The target was diphosphoinositol-polyphosphate diphosphatase from Mesangiospermae.

Target sequence: MGEEASIAIAAFVLQPPGAVVPPPNFAMVGCGLYRSGFPDAANFCFLTTLRLRSVLCLCPEPYPEENMEFLRENGIKLFQFGIDGCKEPFVDIPEETICEALEVVLDVRNHPLLIHCKRGKHRTGCIVGCLRKLQHWCLTSIFDEYHRFAAAKARVSDQRFIERFDVACMKISSAPFFS

Starting minibinder sequence: MISILLSKYLPTLEKNEKGDEYLLILRDKNSNIVSKEEFIEFIKENSDFFSGLKEAGFKLRPVFEEQ

Backbone model:
């Protein structure tokens, strides 16, 4: 009957109070799973609303003391899997590191979990893209998601990494083991 | 314990021109904007997240535009 109803945008308007500001490129990846760029003190109030159990940082630099203090005060665990932010054709994304990070992401005991890198685009996009492969998303949808966050900064090397990522290295797709 | 998370939807946040509001748009695996029924389902499945925003003082209002 109402077959012409495709025109409506299904959305929520979110109006934050005062200085409660999400970190850059913030988004939900799944229930209890979030992504962003590097949060700073201006974002800490927002992060408390997520009731995070853990944070997964993909930057190799020592985690800033101010951020460590915030995590400690809120009982948040840090997992750090540093991947160098290379530019141009010298991008080298270590598949083994992505697999180790994904094991943390897939462990629901770590949730709610925030995945972040510097800007929430490249390294975060790679791990989220690989996660979508594990969830059996088609590459077109995976790349659409990657581009929404990387935008003008999208890199062919990231997309190639996601395309080539072998889900069999995780041993999750067919026979997960339980303790 | 390890489990695989299943997600049917891609939520994105887009800032308005003034930077004081965010538009949460929900898309499916094919990048199509979801139906109103699917959006309501997503809200119910993620009620803890939205409750947390409300407790933090976010104002939340749904937007459905029909021709």
């Amino acid at each position: 009957m109402g077959e012409e109803a495709s025109i409506a945008i299904a959305a929520f308007v979110l109006q934050p109070p005062g200085a409660v500001v999400p970190p850059p490129n913030f988004a939900m990846v799944g229930c209890g799973l979030y992504r962003s760029g590097f949060p700073d003190a201006a974002n800490f109030c927002f992060l408390t609303t997520l009731r995070l159990r853990s944070v997964l940082c993909l930057c190799p630099e020592p985690y800033p003391e101010e951020n460590m203090e915030f995590l400690r005060e809120n009982g948040i665990k840090l997992f750090q899997f540093g991947i160098d932010g290379c530019k141009e054709p010298f991008v080298d994304i270590p598949e083994e590191t992505i697999c180790e990070a994904l094991e943390v992401v897939l462990d629901v005991r770590n949730h709610p979990l925030l995945i972040h890198c510097k800007r929430g685009k490249h390294r975060t996009g790679c791990i989220v893209g690989c996660l979508r492969k594990l969830q059996h998303w088609c590459l077109t949808s995976i790349f659409d998601e990657y581009h929404r966050f990387a935008a003008a900064k999208a890199r062919v090397s990231d997309q190639r990494f996601i395309e080539r990522f072998d889900v069999a290295c995780m041993k999750i797709s067919s026979a997960p083991f339980f303790s | 314990m390890i489990s695989i998370l299943l997600s049917k939807y891609l939520p994105t946040l887009e800032k308005n021109e003034k930077g004081d509001e965010y538009l949460l748009i929900l898309r499916d695996k094919n990048s199509n904007i979801v139906s109103k029924e699917e959006f309501i389902e997503f809200i119910k499945e993620n009620s803890d997240f939205f409750s947390g925003l409300k407790e933090a003082g976010f104002k939340l209002r749904p937007v459905f535009e029909e021709q």

All structures and binding outcomes here were computed, and no affinity measurement backs them.

The first variant combined L10D, N16Y and G52A and underperformed the starting design in silico, yielding no reliable bound model. Binder L10, on the first strand, had rested against target W137 and E145, whereas N16 and G52 contributed little. An aspartate there would remove nonpolar surface and could repel E145, although the effect of L10D was not isolated. The starting design remained the running best.

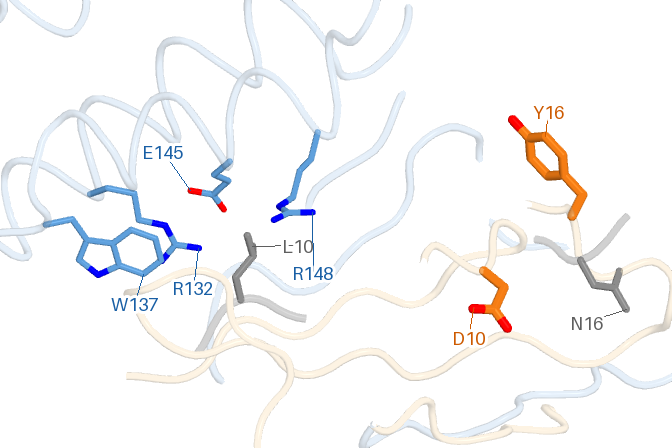
L10D and N16Y overlaid on the earlier pose near target R132, W137, E145 and R148, with old side chains gray, new ones orange and target residues blue. The close-ups each come from a single predicted structure, whose polar contacts are dashed; the description keeps to bonds found in a majority of the models.

L23I, on the binder's second strand, scored about level with the running best and was not kept. Leucine had packed against target A11, while isoleucine only grazed A11 and F12. A close fit to A11 therefore seemed dispensable.

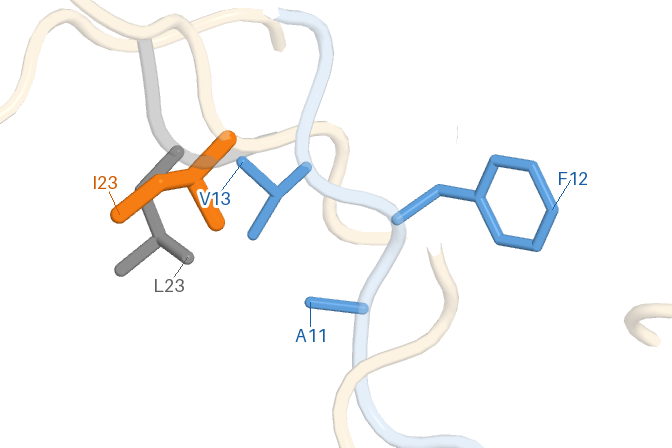
L23I beside target A11, F12 and V13.

Together, S7M, L13I and L23F left predicted binding essentially unchanged. Binder M7 reached target G30, I13 added A27 to the existing F26 contact, and F23 lay against V13 instead of A11. These extra contacts brought no net benefit, and none of the replacements was retained.

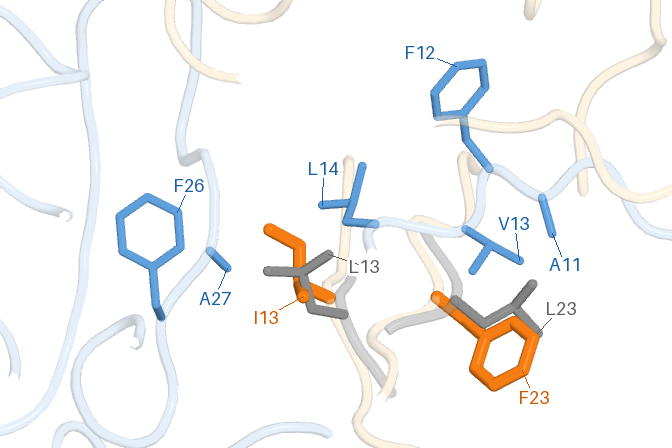
L13I and L23F with target A11 to L14, F26 and A27.

F64M, on the binder's third strand, performed much like the running best in silico and was set aside. Methionine gave up the ring's contact with target A10 and only brushed A5. A new backbone hydrogen bond between binder L26 and target A10 may have offset that loss.

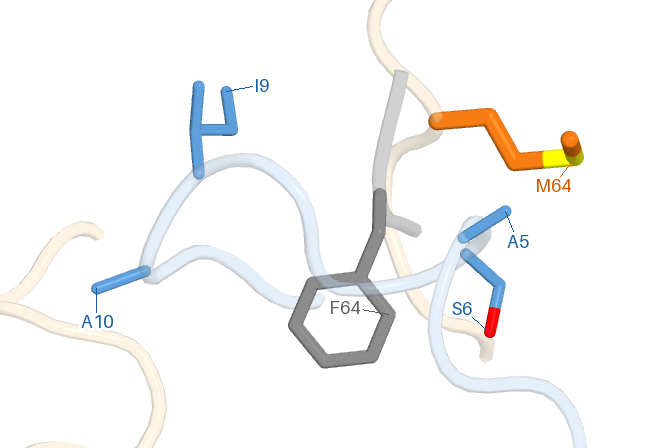
F64M near target A5, S6, I9 and A10.

Q67F made no appreciable difference to predicted binding. The binder's terminal glutamine had scarcely reached target I7, whereas phenylalanine settled against I7 and I9. Nonpolar contact at a potentially mobile chain end may be worth little, and Q67 stayed.

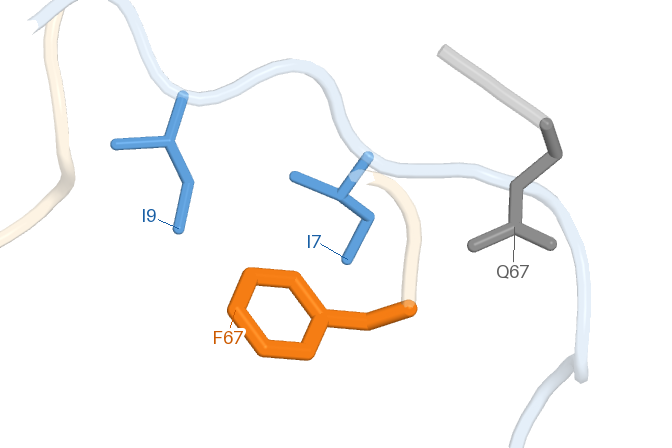
Q67F beside target I7 and I9, with the old binder overlaid on the new pose.

L23N was predicted to impair binding and was dropped. No dependable complex emerged once the leucine facing target A11 became a polar amide. Since isoleucine had been tolerated here, as had phenylalanine in a combined variant, the position appeared to need hydrophobic character more than a particular shape.

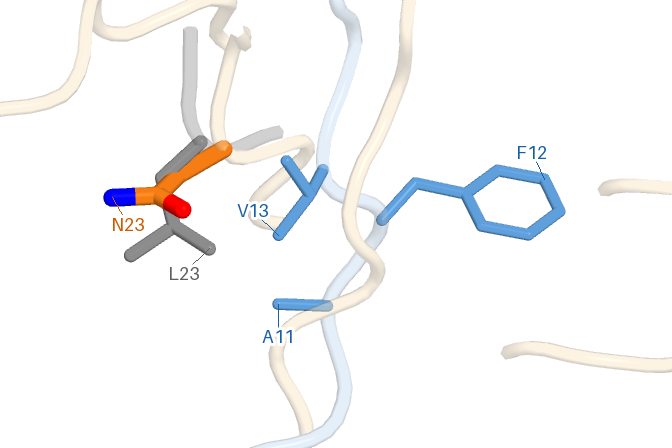
L23N overlaid on the earlier pose near target A11, F12 and V13.

Y22H scored below the running best and was not adopted. Binder Y22 had formed a backbone hydrogen bond with target L14 and laid its ring against P16 and P22. The variant's placement was uncertain, but a smaller, more polar histidine would probably cover those prolines less well.

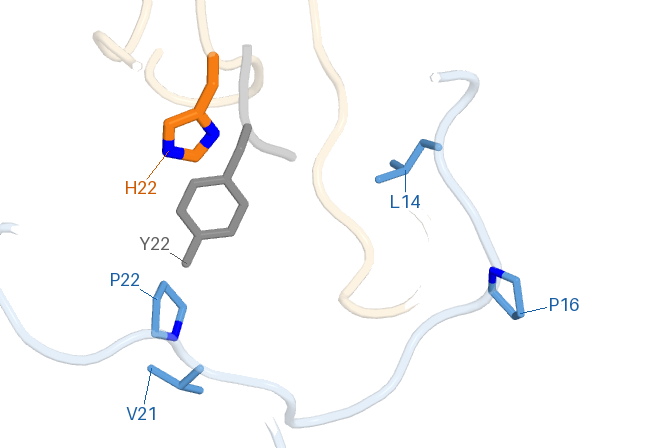
Y22H with target L14, P16, V21 and P22.

The variant carrying F58L, F64W and E66A was expected to be a weaker binder, could not be placed reliably and was discarded. Binder F58, in the loop before the third strand, had fitted among target Q15, P16, P17, V20 and F46, while F64 and E66 met A10 and A8. Leucine may have underfilled the F58 site, but either other replacement could also have contributed.

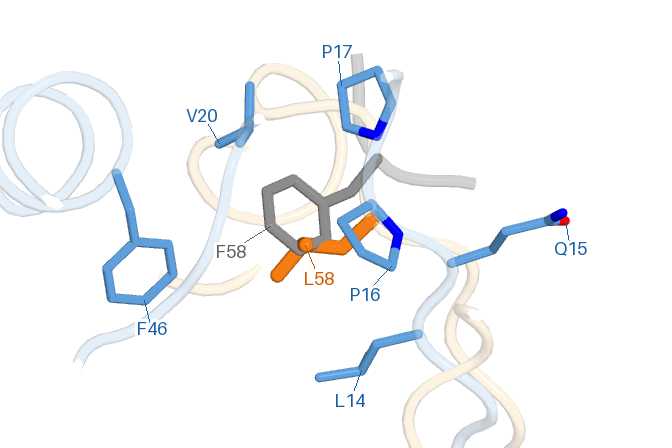
F58L overlaid on the earlier pose among target L14 to P17, V20 and F46.

Y22V, A56P and E65P together underperformed in silico, with no trustworthy bound arrangement, and were not kept. Valine removed the ring that had covered target P16 and P22. Proline, which lacks a backbone NH, could have distorted both the binder's helix at A56, next to target T49, and its third strand at E65. These causes could not be separated.

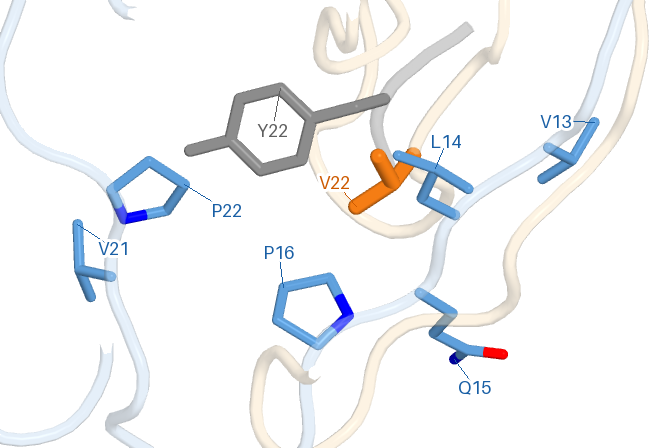
Y22V overlaid on the earlier pose near target V13 to P16, V21 and P22.

I4V, D20G and E65K jointly scored on a par with the running best. Binder I4 had only skimmed target L106, whereas V4 packed against L106 and H111 and made a backbone hydrogen bond to Q135. Binder positions 20 and 65 remained marginal contacts, and the starting design still stood.

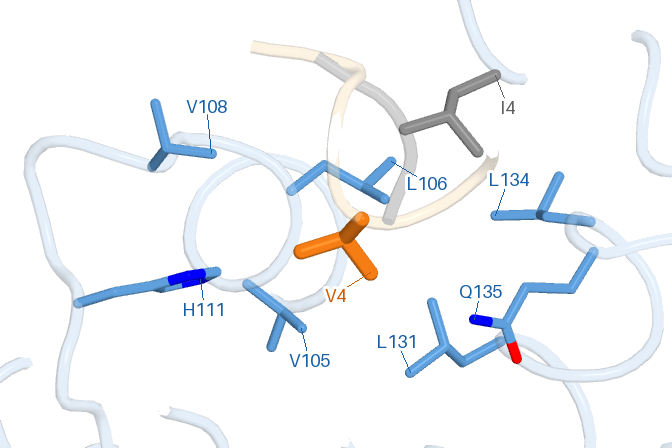
I4V near target L106, H111, L134 and Q135.

F39W, in the binder's helix, was predicted to improve binding and became the running best. Phenylalanine had lain against target A10, A11 and F12. Tryptophan kept the latter two, reached I9 and hydrogen bonded to its backbone. The indole plausibly suited this strand by pairing a broad nonpolar face with an NH donor. Binder V63 also gained a backbone hydrogen bond to target A10.

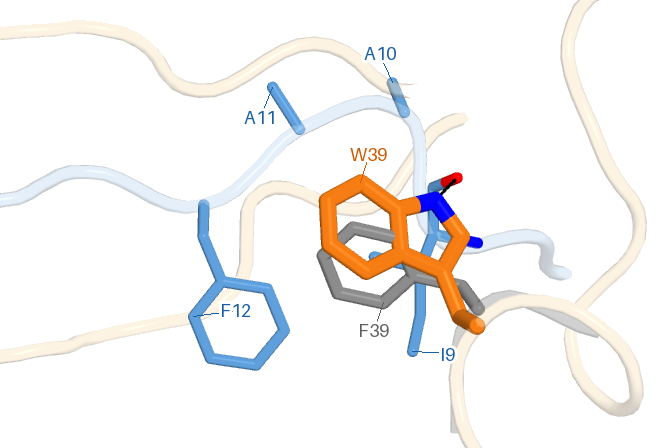
F39W against target I9, A10, A11 and F12.

P11A, on the binder's first strand, outperformed the running best by a large margin in silico and was carried forward. Proline had packed against target M28 but had no backbone NH to donate. Alanine preserved the packing and formed a backbone hydrogen bond with M28, probably allowing better strand pairing. Nearby, binder S7 bonded to the backbone of target V29, and binder L10 shifted from target W137 to F149.

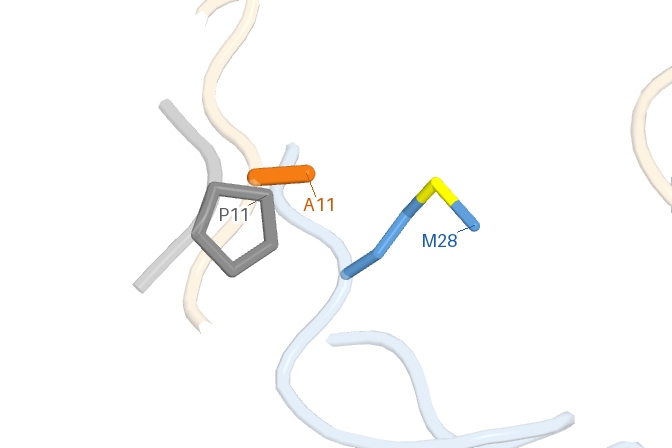
P11A beside target M28.

R61F left predicted affinity about the same and was not retained. Both residues packed against target V13 and held the same backbone hydrogen bond to it, and the ring added contact with Q15. This third-strand position seemed to contribute mainly through its backbone.

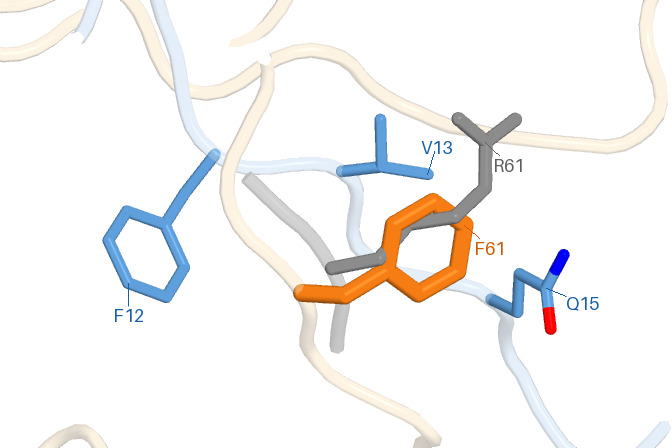
R61F with target F12, V13 and Q15.

The reversion W39F was predicted to bind more weakly, so tryptophan stayed. The hydrogen bond to target I9 disappeared, as did packing of binder F58 on target L14, packing of binder F64 on target I7, and the backbone bond between binder E65 and target A8. The advantage of tryptophan thus held with either proline or alanine at binder position 11.

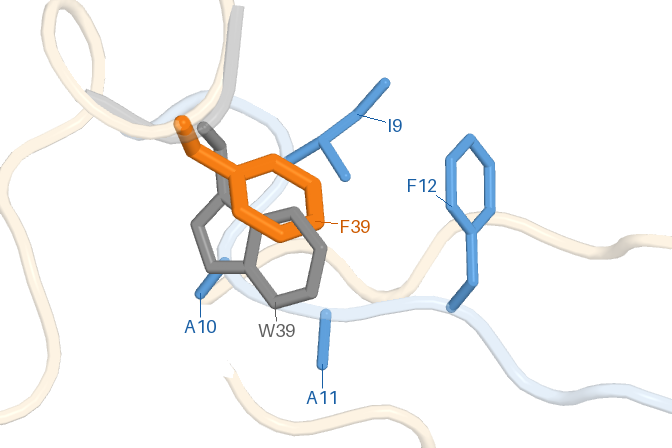
W39F against target I9, A10, A11 and F12.

F49L scored far below the running best, gave no credible complex and was rejected. From the binder's helix, F49 had spanned target F26, M28, Y34 and L50. Leucine is also hydrophobic, so the result suggested that this patch needed the size or flat face of an aromatic ring.

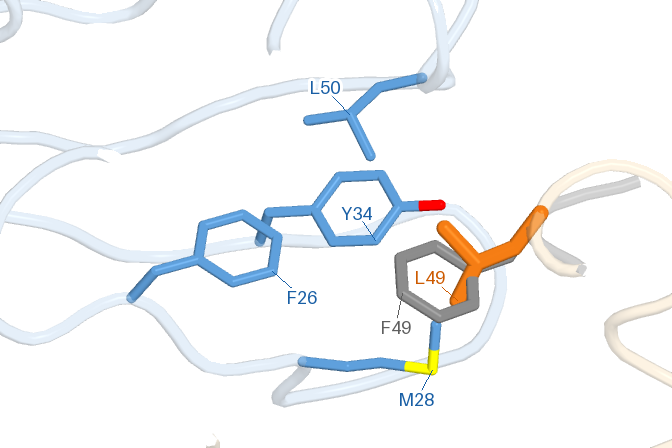
F49L among target F26, M28, Y34 and L50.

The combination of I2S, I4V and L10Y was expected to be a stronger binder and became the running best. Binder L10 had contacted target E145 and F149, whereas Y10 packed against W137, E145 and R148 and hydrogen bonded to R148. Binder S2 hardly reached the target, and V4 kept its contacts with target L106 and Q135 but lost H111. A ring bearing a hydroxyl suits such mixed aromatic and charged surroundings, making L10Y a plausible but untested source of the gain.

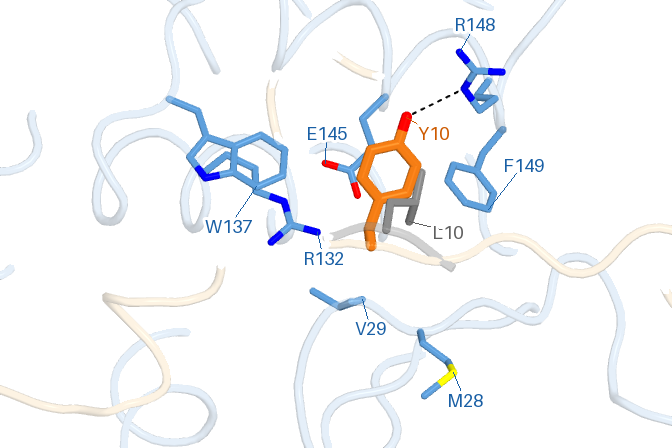
L10Y near target W137, E145, R148 and F149.

D28N scored about the same as the running best and was not taken up. Neither residue made lasting contact with the target from this point on the binder's second strand, which may explain why removing the charge mattered little.

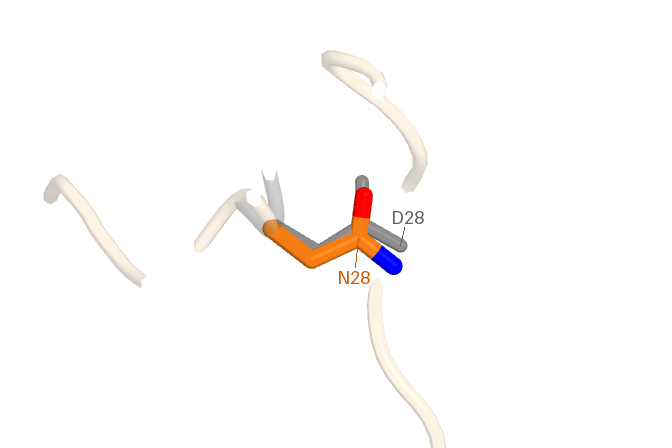
D28N, with no target residue close enough to be drawn.

P62M was predicted neither to improve nor to impair binding noticeably, and proline was kept. Both side chains rested against target F12, and the hydrogen bond from binder W39 moved from target I9 to A10. Unlike the replacement at binder position 11, removing this third-strand proline created no backbone bond to the target at that position.

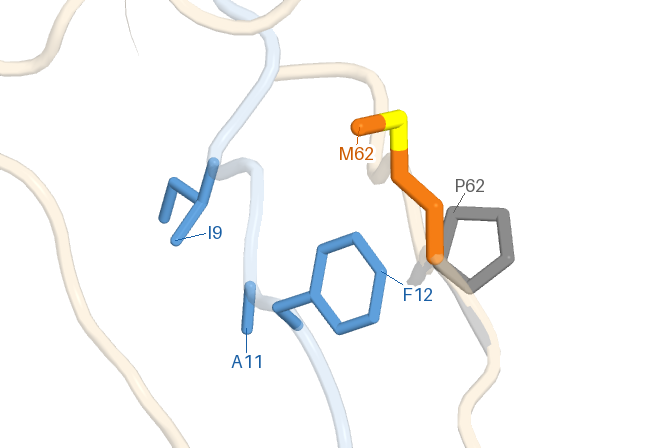
P62M near target I9, A11 and F12.

The best design overall carried I2S, I4V, L10Y, P11A and F39W. It scored far above the starting design and had a confidently predicted interface.

Final sequence: MSSVLLSKYYATLEKNEKGDEYLLILRDKNSNIVSKEEWIEFIKENSDFFSGLKEAGFKLRPVFEEQ

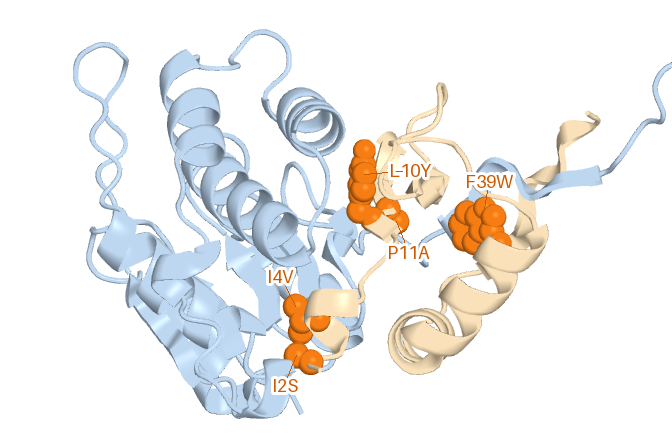
The final complex, with the target pale blue, the binder pale orange and side chains that differ from the start as orange spheres.

Against this target, the predictions favored backbone pairing supported by well-placed aromatic side chains. The binder's second and third strands hydrogen bonded along target S6 to Q15, and its first strand paired with target M28, where position 11 was best served by alanine with its free backbone NH. Binder position 39 favored tryptophan beside target I9 to F12, position 49 needed phenylalanine rather than leucine over target F26, M28, Y34 and L50, and position 22 favored tyrosine against target P16 and P22. Position 23 accepted varied hydrophobic residues. Support for binder Y10 near target R148 and binder F58 near target P17 and F46 came only from combined replacements.

The predictions argued against proline at binder position 11, asparagine at 23, and smaller side chains at 22, 39 and 49. Aspartate at 10 and proline at 56 or 65 were suspect but never tested alone. Adding nonpolar contact at 61 or 67 brought no predicted gain, and the clearest improvements coincided with new hydrogen bonds at positions already packed against the target.